# Designing a minibinder for a STAS/SEC14 domain protein

The target is a STAS/SEC14 domain-containing protein from Cytophagales, possibly just one domain of it. Its binding site spans helices and loops and mixes hydrophobic and charged side chains.

Target sequence: MAIVYRTSYLLLHHDPTGATIETEWQGFVNSEQLRASLLEVLRLARQYRIKGYIANNVLLRTIRPADQDWINEVWFPEFAKLGVQRLAVVVSQDGLNRMGVDNIMQRATPHLPFDTQHFADAQAARQWAAVASTGRTQLA

Starting binder, 80 residues: QRRSQRGFDDFFRRMRRSDPRDPRRAIEYLRDILRDIDELLRLGEEDIDEEFREWLRDIERRVRELLRRLERIERRERRQ

Here is the predicted structure of the unmutated complex.
């Protein structure tokens, strides 16, 4: 696992073995920062041919309503084209964040061609999202 | 009005209808939200624009109203 993008508010991890990217957020992230970071996720997920994505929101504070709408209306349509098979959300400690992310996911989930799941624990989320490492092909 | 705003409106509507016998966890949760809002409102215009400040103030107002209701419930249950 390697850090492939770093700011004061985001560590972006790539696990080639699991074919995953994880966004590990921290603090309040303004619109410009959030949108630029999420666009970078699209670019890197395409480059690395990611099969799993982990949104680690444990330390992420609230997301602005306008950015929630942007995520549903602009980001998710592009994300859904990437061939990702699992999207894990690690639940934030921040109550306003949890309400906003629940709204985002409720709007998005009926339209996504892949599985989503919420986790309290980041390690469980990472294990679940690592489709390439789970031996899923052998179990079928 | 934004689609995300409707989600928050729905949350507060449901909370206003609830009448919990022990509201203490909800009170603590709502007080934590007020502290978080206060911290956000101290940020400068480069981080928080006027639209977001107005949204935060609206959420703050709604949270304070819920708190007043839940605190009345708590006082009533304690007397019994």
């Amino acid at each position: 696992m390697a850090i492939v993008y770093r700011t004061s508010y985001l560590l972006l991890h790539h696990d080639p073995t699991g074919a995953t990217i994880e966004t590990e957020w921290q603090g309040f992230v303004n619109s410009e920062q959030l949108r630029a970071s999420l666009l970078e996720v699209l670019r890197l997920a395409r480059q690395y041919r990611i099969k799993g994505y982990i949104a680690n929101n444990v330390l992420l504070r609230t997301i602005r309503p306008a950015d929630q709408d942007w995520i549903n209306e602009v980001w998710f349509p592009e994300f859904a084209k990437l061939g990702v098979q699992r999207l894990a959300v690690v639940v934030s400690q921040d109550g306003l964040n949890r309400m906003g992310v629940d709204n985002i996911m409720q709007r998005a989930t009926p339209h996504l061609p892949f599985d989503t799941q919420h986790f309290a624990d980041a390690q469980a989320a990472r294990q679940w999202a690592a489709v390439a490492s789970t031996g899923r092909t052998q179990l079928a | 009005q934004r689609r995300s705003q409707r989600g928050f409106d729905d949350f507060f509507r449901r909370m206003r209808r609830s009448d919990p016998r022990d509201p203490r966890r909800a009170i603590e949760y709502l007080r934590d939200i007020l502290r978080d809002i206060d911290e956000l409102l101290r940020l400068g215009e480069e981080d928080i624009d006027e639209e977001f400040r107005e949204w935060l103030r609206d959420i703050e107002r709604r949270v304070r109203e819920l708190l007043r209701r839940l605190e009345r419930i708590e006082r009533r249950e304690r007397r019994q």

All structures and binding changes here are computed, not measured. Each mutant is made from the running best and compared with it. Target residues are labelled as such; all others belong to the binder.

## 1. Ser4→Glu + Glu51→Gln

Problem: Ser4, in helix 1, hydrogen-bonds to target Asp69 and the backbone of target Pro65. Glu51, in helix 3, grazes target Arg64. What do these substitutions do?

Solution: They are predicted to impair binding. Glu4 loses those hydrogen bonds and sits near target Asp69, while Gln51 makes no lasting contact. Repulsion between the acids may contribute, though neither substitution is tested alone.

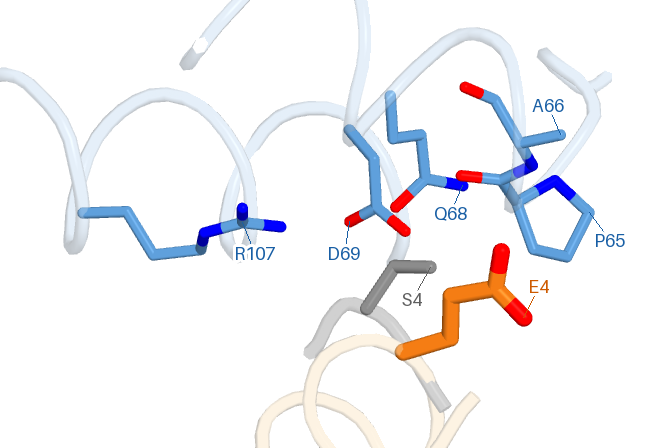
Ser4→Glu near target Pro65, Gln68 and Asp69, with the old side chain gray, the new one orange and target residues blue. In every panel, a dashed line is a polar contact in that particular model; some don't hold up in repeat predictions, and the text doesn't count them.

## 2. Leu40→Thr

Problem: Leu40, in helix 2, rests against target loop residues Phe28 and Thr62. How does a smaller, polar residue fare?

Solution: Threonine is predicted to improve binding and is carried forward. It hydrogen-bonds to target Arg61, while Ile37 and Ile59 gain contacts with target Leu96 and Met99, respectively. A small hydroxyl-bearing side chain may suit this partly polar loop.

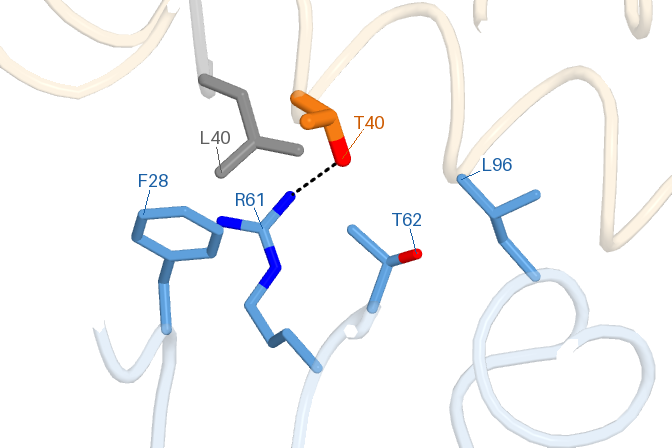
Leu40→Thr beside target Phe28, Arg61 and Thr62.

## 3. Arg3→Ala + Ser4→Leu

Problem: Arg3 brushes target Asp69, Glu73 and Arg107, while Ser4 now hydrogen-bonds to target Asp69 and Asn103. What if both become nonpolar?

Solution: The pair is predicted to impair binding greatly. Ala3 makes only faint contact, and Leu4 meets target Asn103 without hydrogen bonds. Losing serine's polar anchoring is a plausible cause.

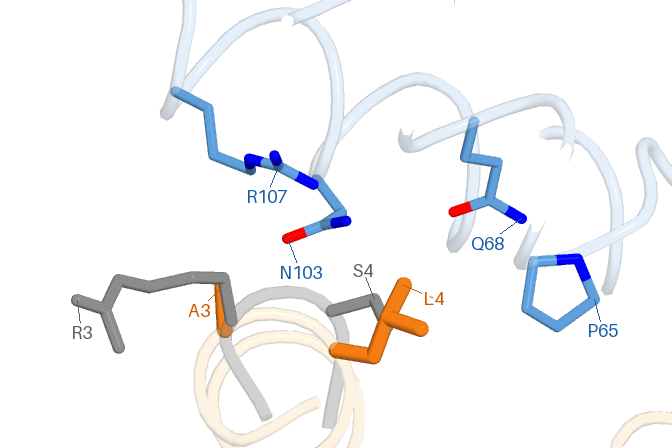
Arg3→Ala + Ser4→Leu near target Asn103 and Arg107, with the old binder laid onto the new pose.

## 4. Ser4→Arg + Asp49→Gln

Problem: Ser4 bonds to target Asp69 and Asn103, and loop residue Asp49 forms a salt bridge with target Arg64. What follows from replacing both?

Solution: This mutant is predicted to impair binding severely. It cannot be placed reliably on the target, so no new contacts are available to explain the result.

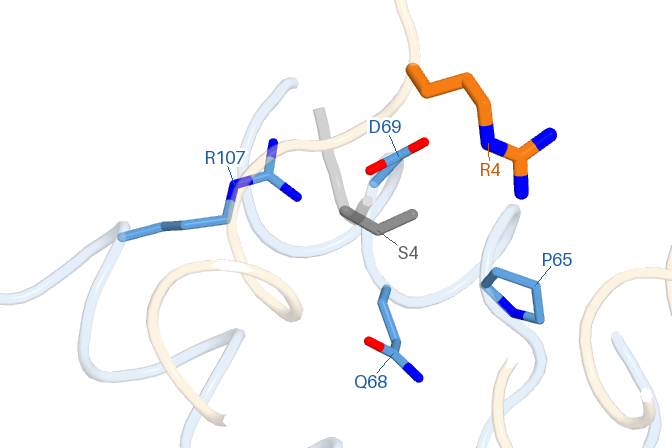
Ser4→Arg near target Pro65, Gln68 and Asp69, with the mutant laid onto the earlier pose.

## 5. Phe52→Asp

Problem: Phe52, in helix 3, lies against target Phe28, Arg64 and Pro65. How does an acid compare?

Solution: Aspartate is predicted to impair binding. It forms a salt bridge with target Arg64 but loses the other two partners, suggesting that a charge pair cannot replace the ring's broad packing.

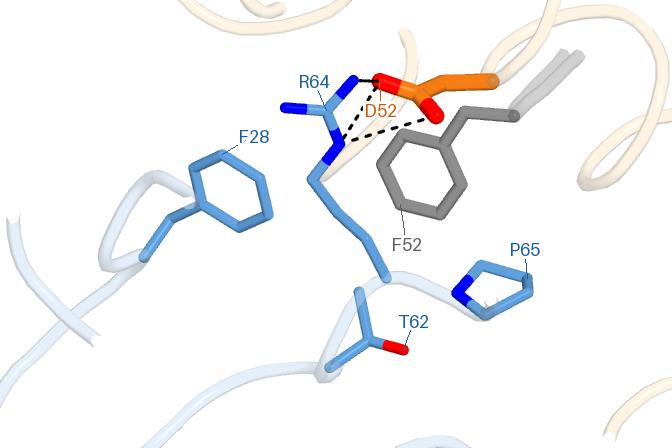
Phe52→Asp among target Phe28, Arg64 and Pro65.

## 6. Gly7→Leu + Tyr29→Arg

Problem: Gly7, in helix 1, scarcely reaches target Asn103. Tyr29, in helix 2, contacts target Gly95 and Arg98 and hydrogen-bonds to the backbone of target Met99. Which way does binding move?

Solution: Together, the substitutions are predicted to impair binding. Leu7 gains packing against target Asn103 and Arg107, but Arg29 holds no stable contact. The loss of tyrosine's interactions may outweigh that gain.

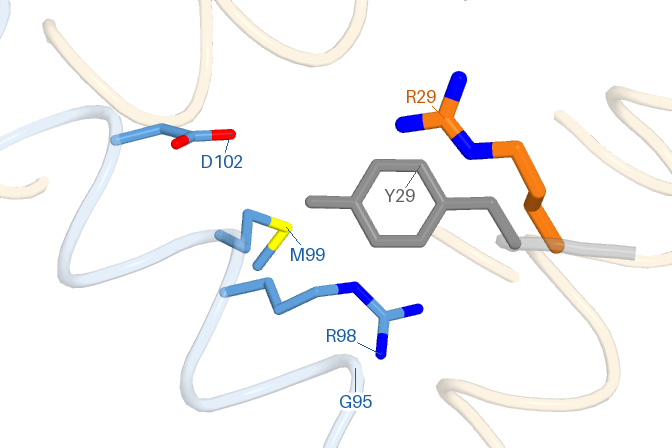
Tyr29→Arg near target Gly95, Arg98 and Met99.

## 7. Ile59→Thr

Problem: Ile59, in helix 3, leans on target Met99. What does threonine do here?

Solution: Predicted binding is essentially unchanged, and Ile59 stays. Thr59 only skims the methionine, so this contact seems to contribute little.

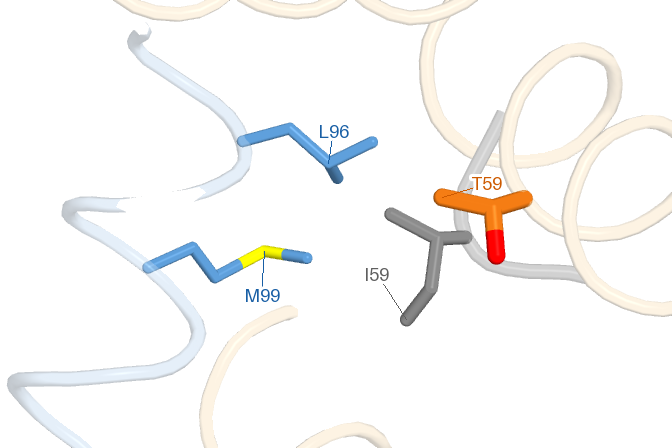
Ile59→Thr beside target Leu96 and Met99.

## 8. Gln1→Met

Problem: Gln1, at the binder's tip, lightly touches target Asp69. Does a hydrophobic replacement matter?

Solution: It is predicted to leave binding about the same and is not kept. Met1 finds no steady partner, and contact shifts elsewhere appear to balance out.

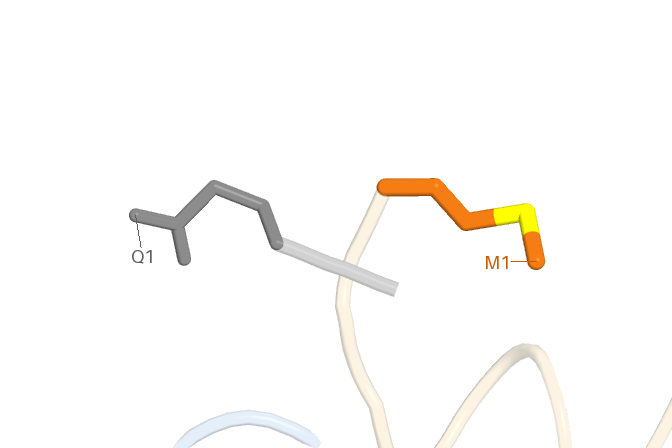
Gln1→Met, with no target residue close enough to draw.

## 9. Asp32→Gly

Problem: Asp32, in helix 2, forms a salt bridge with target Arg98. What happens without its side chain?

Solution: The substitution is predicted to improve binding and joins the running best. Gly32 has no lasting contact, but Arg2 gains packing against target Pro65 and Ala66, and Arg3 against target Arg107. Phe8 and Tyr29 lose some interactions, so the contacts do not clearly explain the gain.

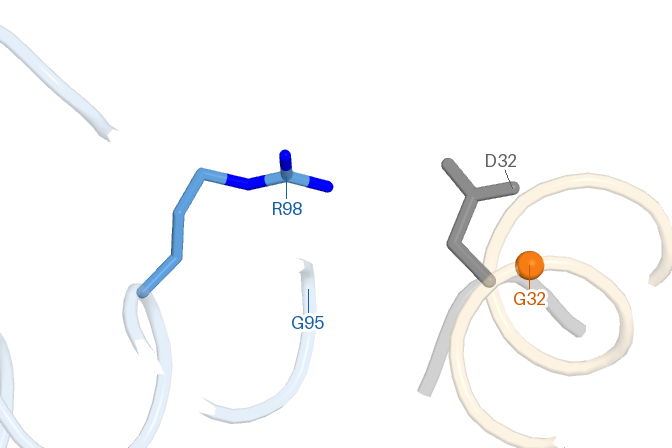
Asp32→Gly near target Gly95 and Arg98.

## 10. Arg2→Leu + Leu43→Ile

Problem: Arg2, in the opening loop, lies against target Pro65 and Ala66. Leu43, in helix 2, contacts target Phe28. How does this mutant compare?

Solution: It is predicted to improve binding greatly, and both substitutions are kept. Leu2 retains arginine's partners and adds target Asp69, Ile43 only grazes the target, and Asp36 gains a salt bridge with target Arg61. Leucine may better suit the nonpolar proline and alanine, but credit cannot be assigned to either substitution alone.

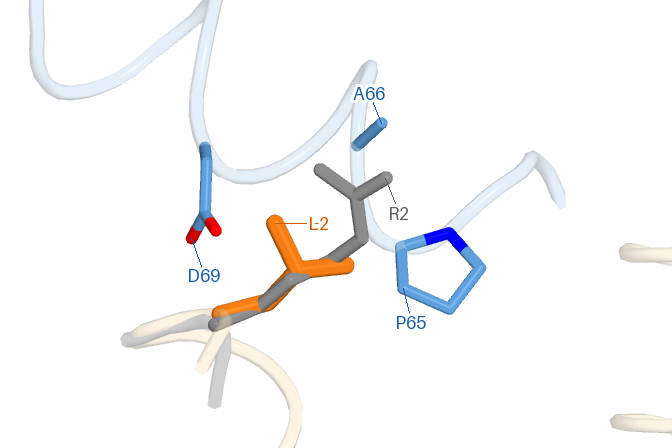
Arg2→Leu beside target Pro65, Ala66 and Asp69.

## 11. Phe8→Gln + Ile37→Val

Problem: Phe8, in helix 1, nestles among target Gln68, Leu96, Met99 and Gly100. Ile37, in helix 2, also meets target Leu96. What is the effect of changing both?

Solution: The combination is predicted to impair binding sharply. Gln8 barely reaches target Met99, and Val37 barely reaches target Leu96. This hydrophobic patch is probably left poorly covered.

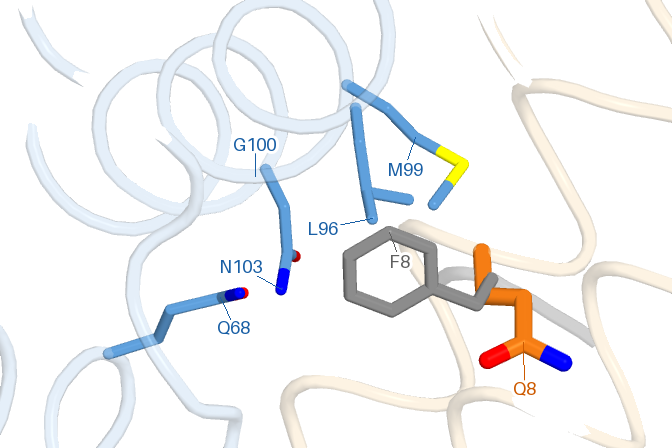
Phe8→Gln among target Gln68, Leu96, Met99 and Gly100.

## 12. Tyr29→Arg + Ile59→Thr

Problem: Tyr29 now only brushes target Gly95, Arg98 and Met99, while Ile59 rests on target Leu96. What do these substitutions do together?

Solution: They are predicted to impair binding greatly. Arg29 has no steady partner, Thr59 makes little contact, and Asp36 loses its salt bridge with target Arg61. Threonine's earlier neutrality points toward arginine as the cause, although the running best has since changed.

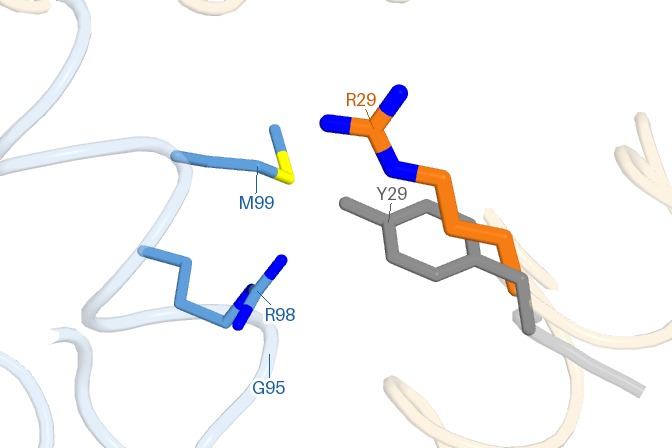
Tyr29→Arg beside target Gly95, Arg98 and Met99.

## 13. Phe52→Asp

Problem: Phe52 now spans target Phe28, Thr62, Ile63, Arg64 and Pro65. How does aspartate fare in this setting?

Solution: Again it is predicted to impair binding. Asp52 touches target Phe28 and pairs with target Arg64, but Asp49 loses its own bridge to that arginine. The binder apparently gives up packing merely to exchange salt bridges.

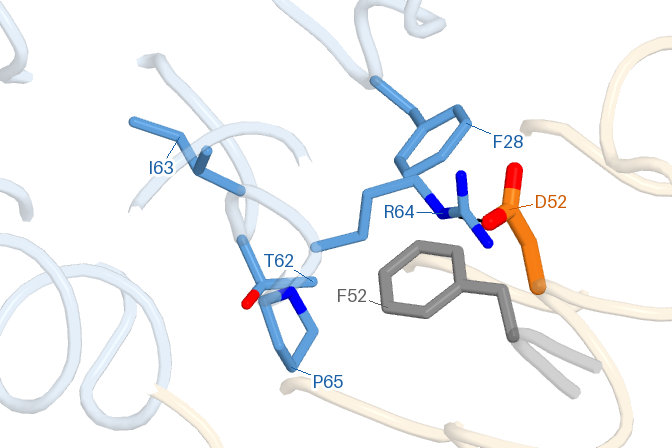
Phe52→Asp with target Phe28, Thr62, Ile63, Arg64 and Pro65.

## 14. Tyr29→Arg

Problem: Tyr29 makes only glancing contact with target Gly95, Arg98 and Met99. What does arginine do on its own?

Solution: Even alone, it is predicted to impair binding greatly. Arg29 sits near target Arg98, suggesting repulsion. In the earlier mutants it makes no stable contact, which could reflect avoidance of the same positive charge.

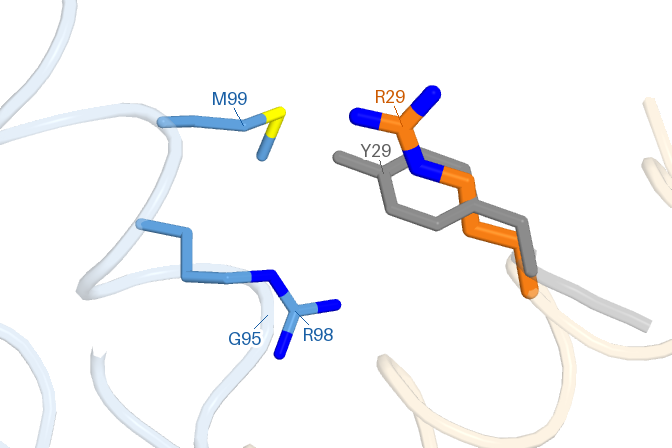
Tyr29→Arg with target Gly95, Arg98 and Met99.

## 15. Ile33→Val + Gly44→Ile

Problem: In helix 2, Ile33 contacts target Gly95 and Gly44 skims target Phe28. What if one shrinks and the other grows?

Solution: This mutant is predicted to impair binding. Val33 keeps its partner and Ile44 presses against target Phe28, while loop residue Asp47 loses contact with that ring. The added bulk may displace the binder's loop.

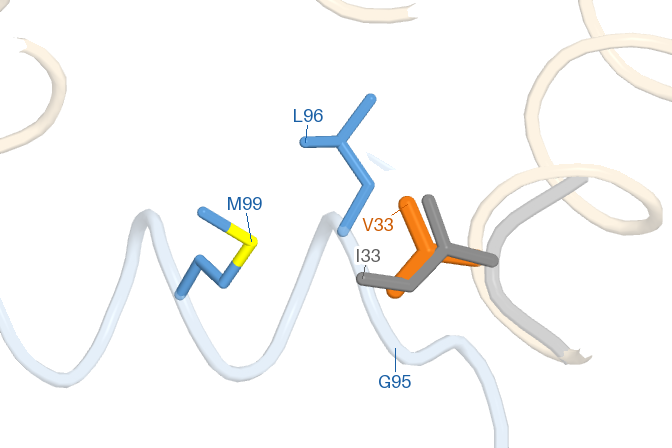
Ile33→Val near target Gly95, Leu96 and Met99.

## 16. Gly44→Ile

Problem: Gly44 hardly touches target Phe28. What does isoleucine do with Ile33 left intact?

Solution: This single substitution is also predicted to impair binding. Ile44 again takes Asp47's place against target Phe28, and Phe52 loses target Ile63. Glycine may leave room for its neighbors to settle.

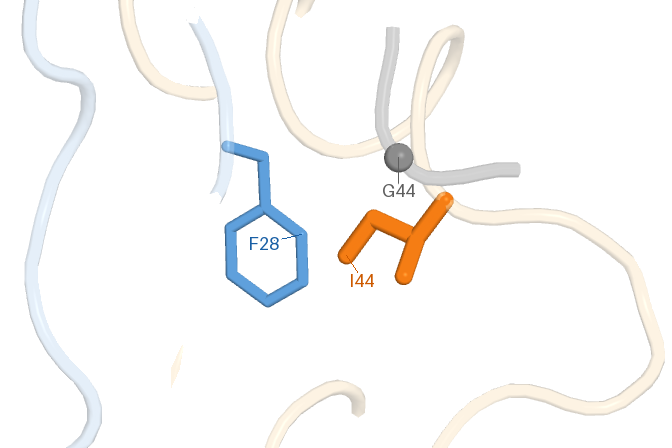
Gly44→Ile beside target Phe28.

## 17. Leu2→Glu + Phe8→Asn

Problem: Leu2 covers target Pro65, Ala66 and Asp69, and Phe8 covers target Gln68, Leu96, Met99 and Gly100. How do polar replacements perform?

Solution: The pair is predicted to impair binding. Glu2 has no stable contact, and Asn8 hydrogen-bonds to target Asn103. That bond probably cannot repay the lost hydrophobic packing.

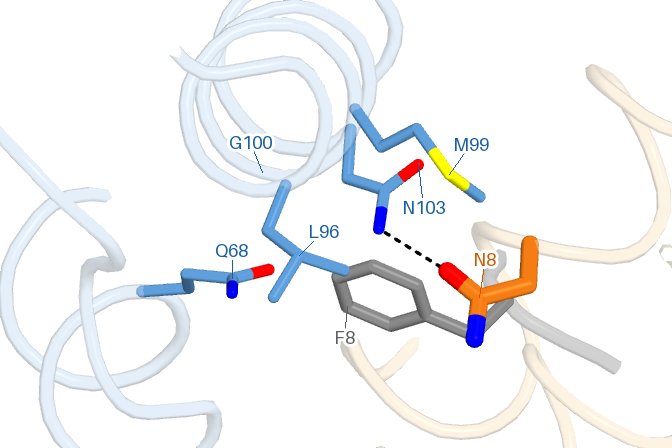
Phe8→Asn near target Leu96, Met99 and Asn103.

## 18. Gly44→Met

Problem: Gly44 lies just within reach of target Phe28. What about a long, flexible side chain?

Solution: Methionine is predicted to impair binding severely. It meets the ring, but Leu2 loses target Ala66 and Asp69, and Phe8 loses target Leu96. As with isoleucine, bulk here seems to disturb packing elsewhere.

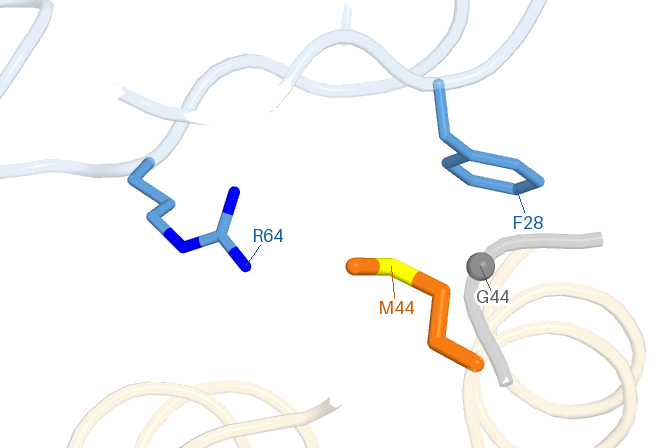
Gly44→Met near target Phe28 and Arg64.

## What this target wants from a binder

The best design carries Arg2→Leu + Asp32→Gly + Leu40→Thr + Leu43→Ile. Its interface is modelled with confidence, and it is predicted to bind far better than the starting binder.

Final binder: QLRSQRGFDDFFRRMRRSDPRDPRRAIEYLRGILRDIDETLRIGEEDIDEEFREWLRDIERRVRELLRRLERIERRERRQ

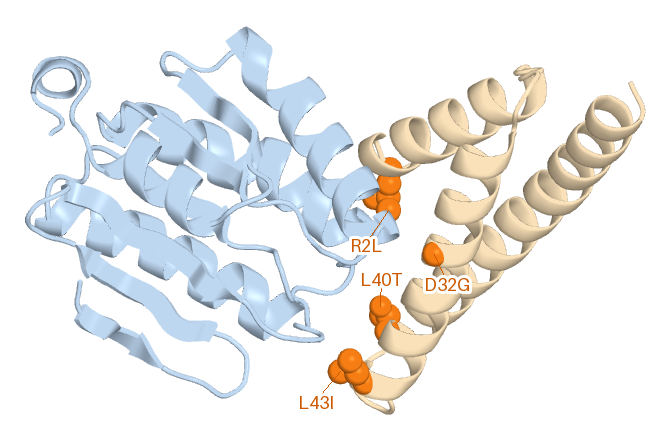
The final complex, with the target pale blue, the binder pale orange and side chains that differ from the start as orange spheres.

The predictions favor aromatic rings at binder position 8, against target Leu96 and Met99, and at 52, across target Phe28 and the target stretch from Thr62 to Pro65. They also favor leucine at 2, over target Pro65 and Ala66, and a small hydrogen-bonding serine at 4, beside target Asp69. The evidence for positions 2, 4 and 8 comes only from paired substitutions.

In helix 2, the predictions prefer threonine at 40, near target Arg61, along with tyrosine at 29 and glycine at 32 and 44. Acids complete the modelled interface, with Asp36 pairing with target Arg61, and Asp49 and Glu51 with target Arg64.

The predictions argue against arginine at 29, bulky residues at 4 or 44, and trading the rings at 8 or 52 for polar contacts.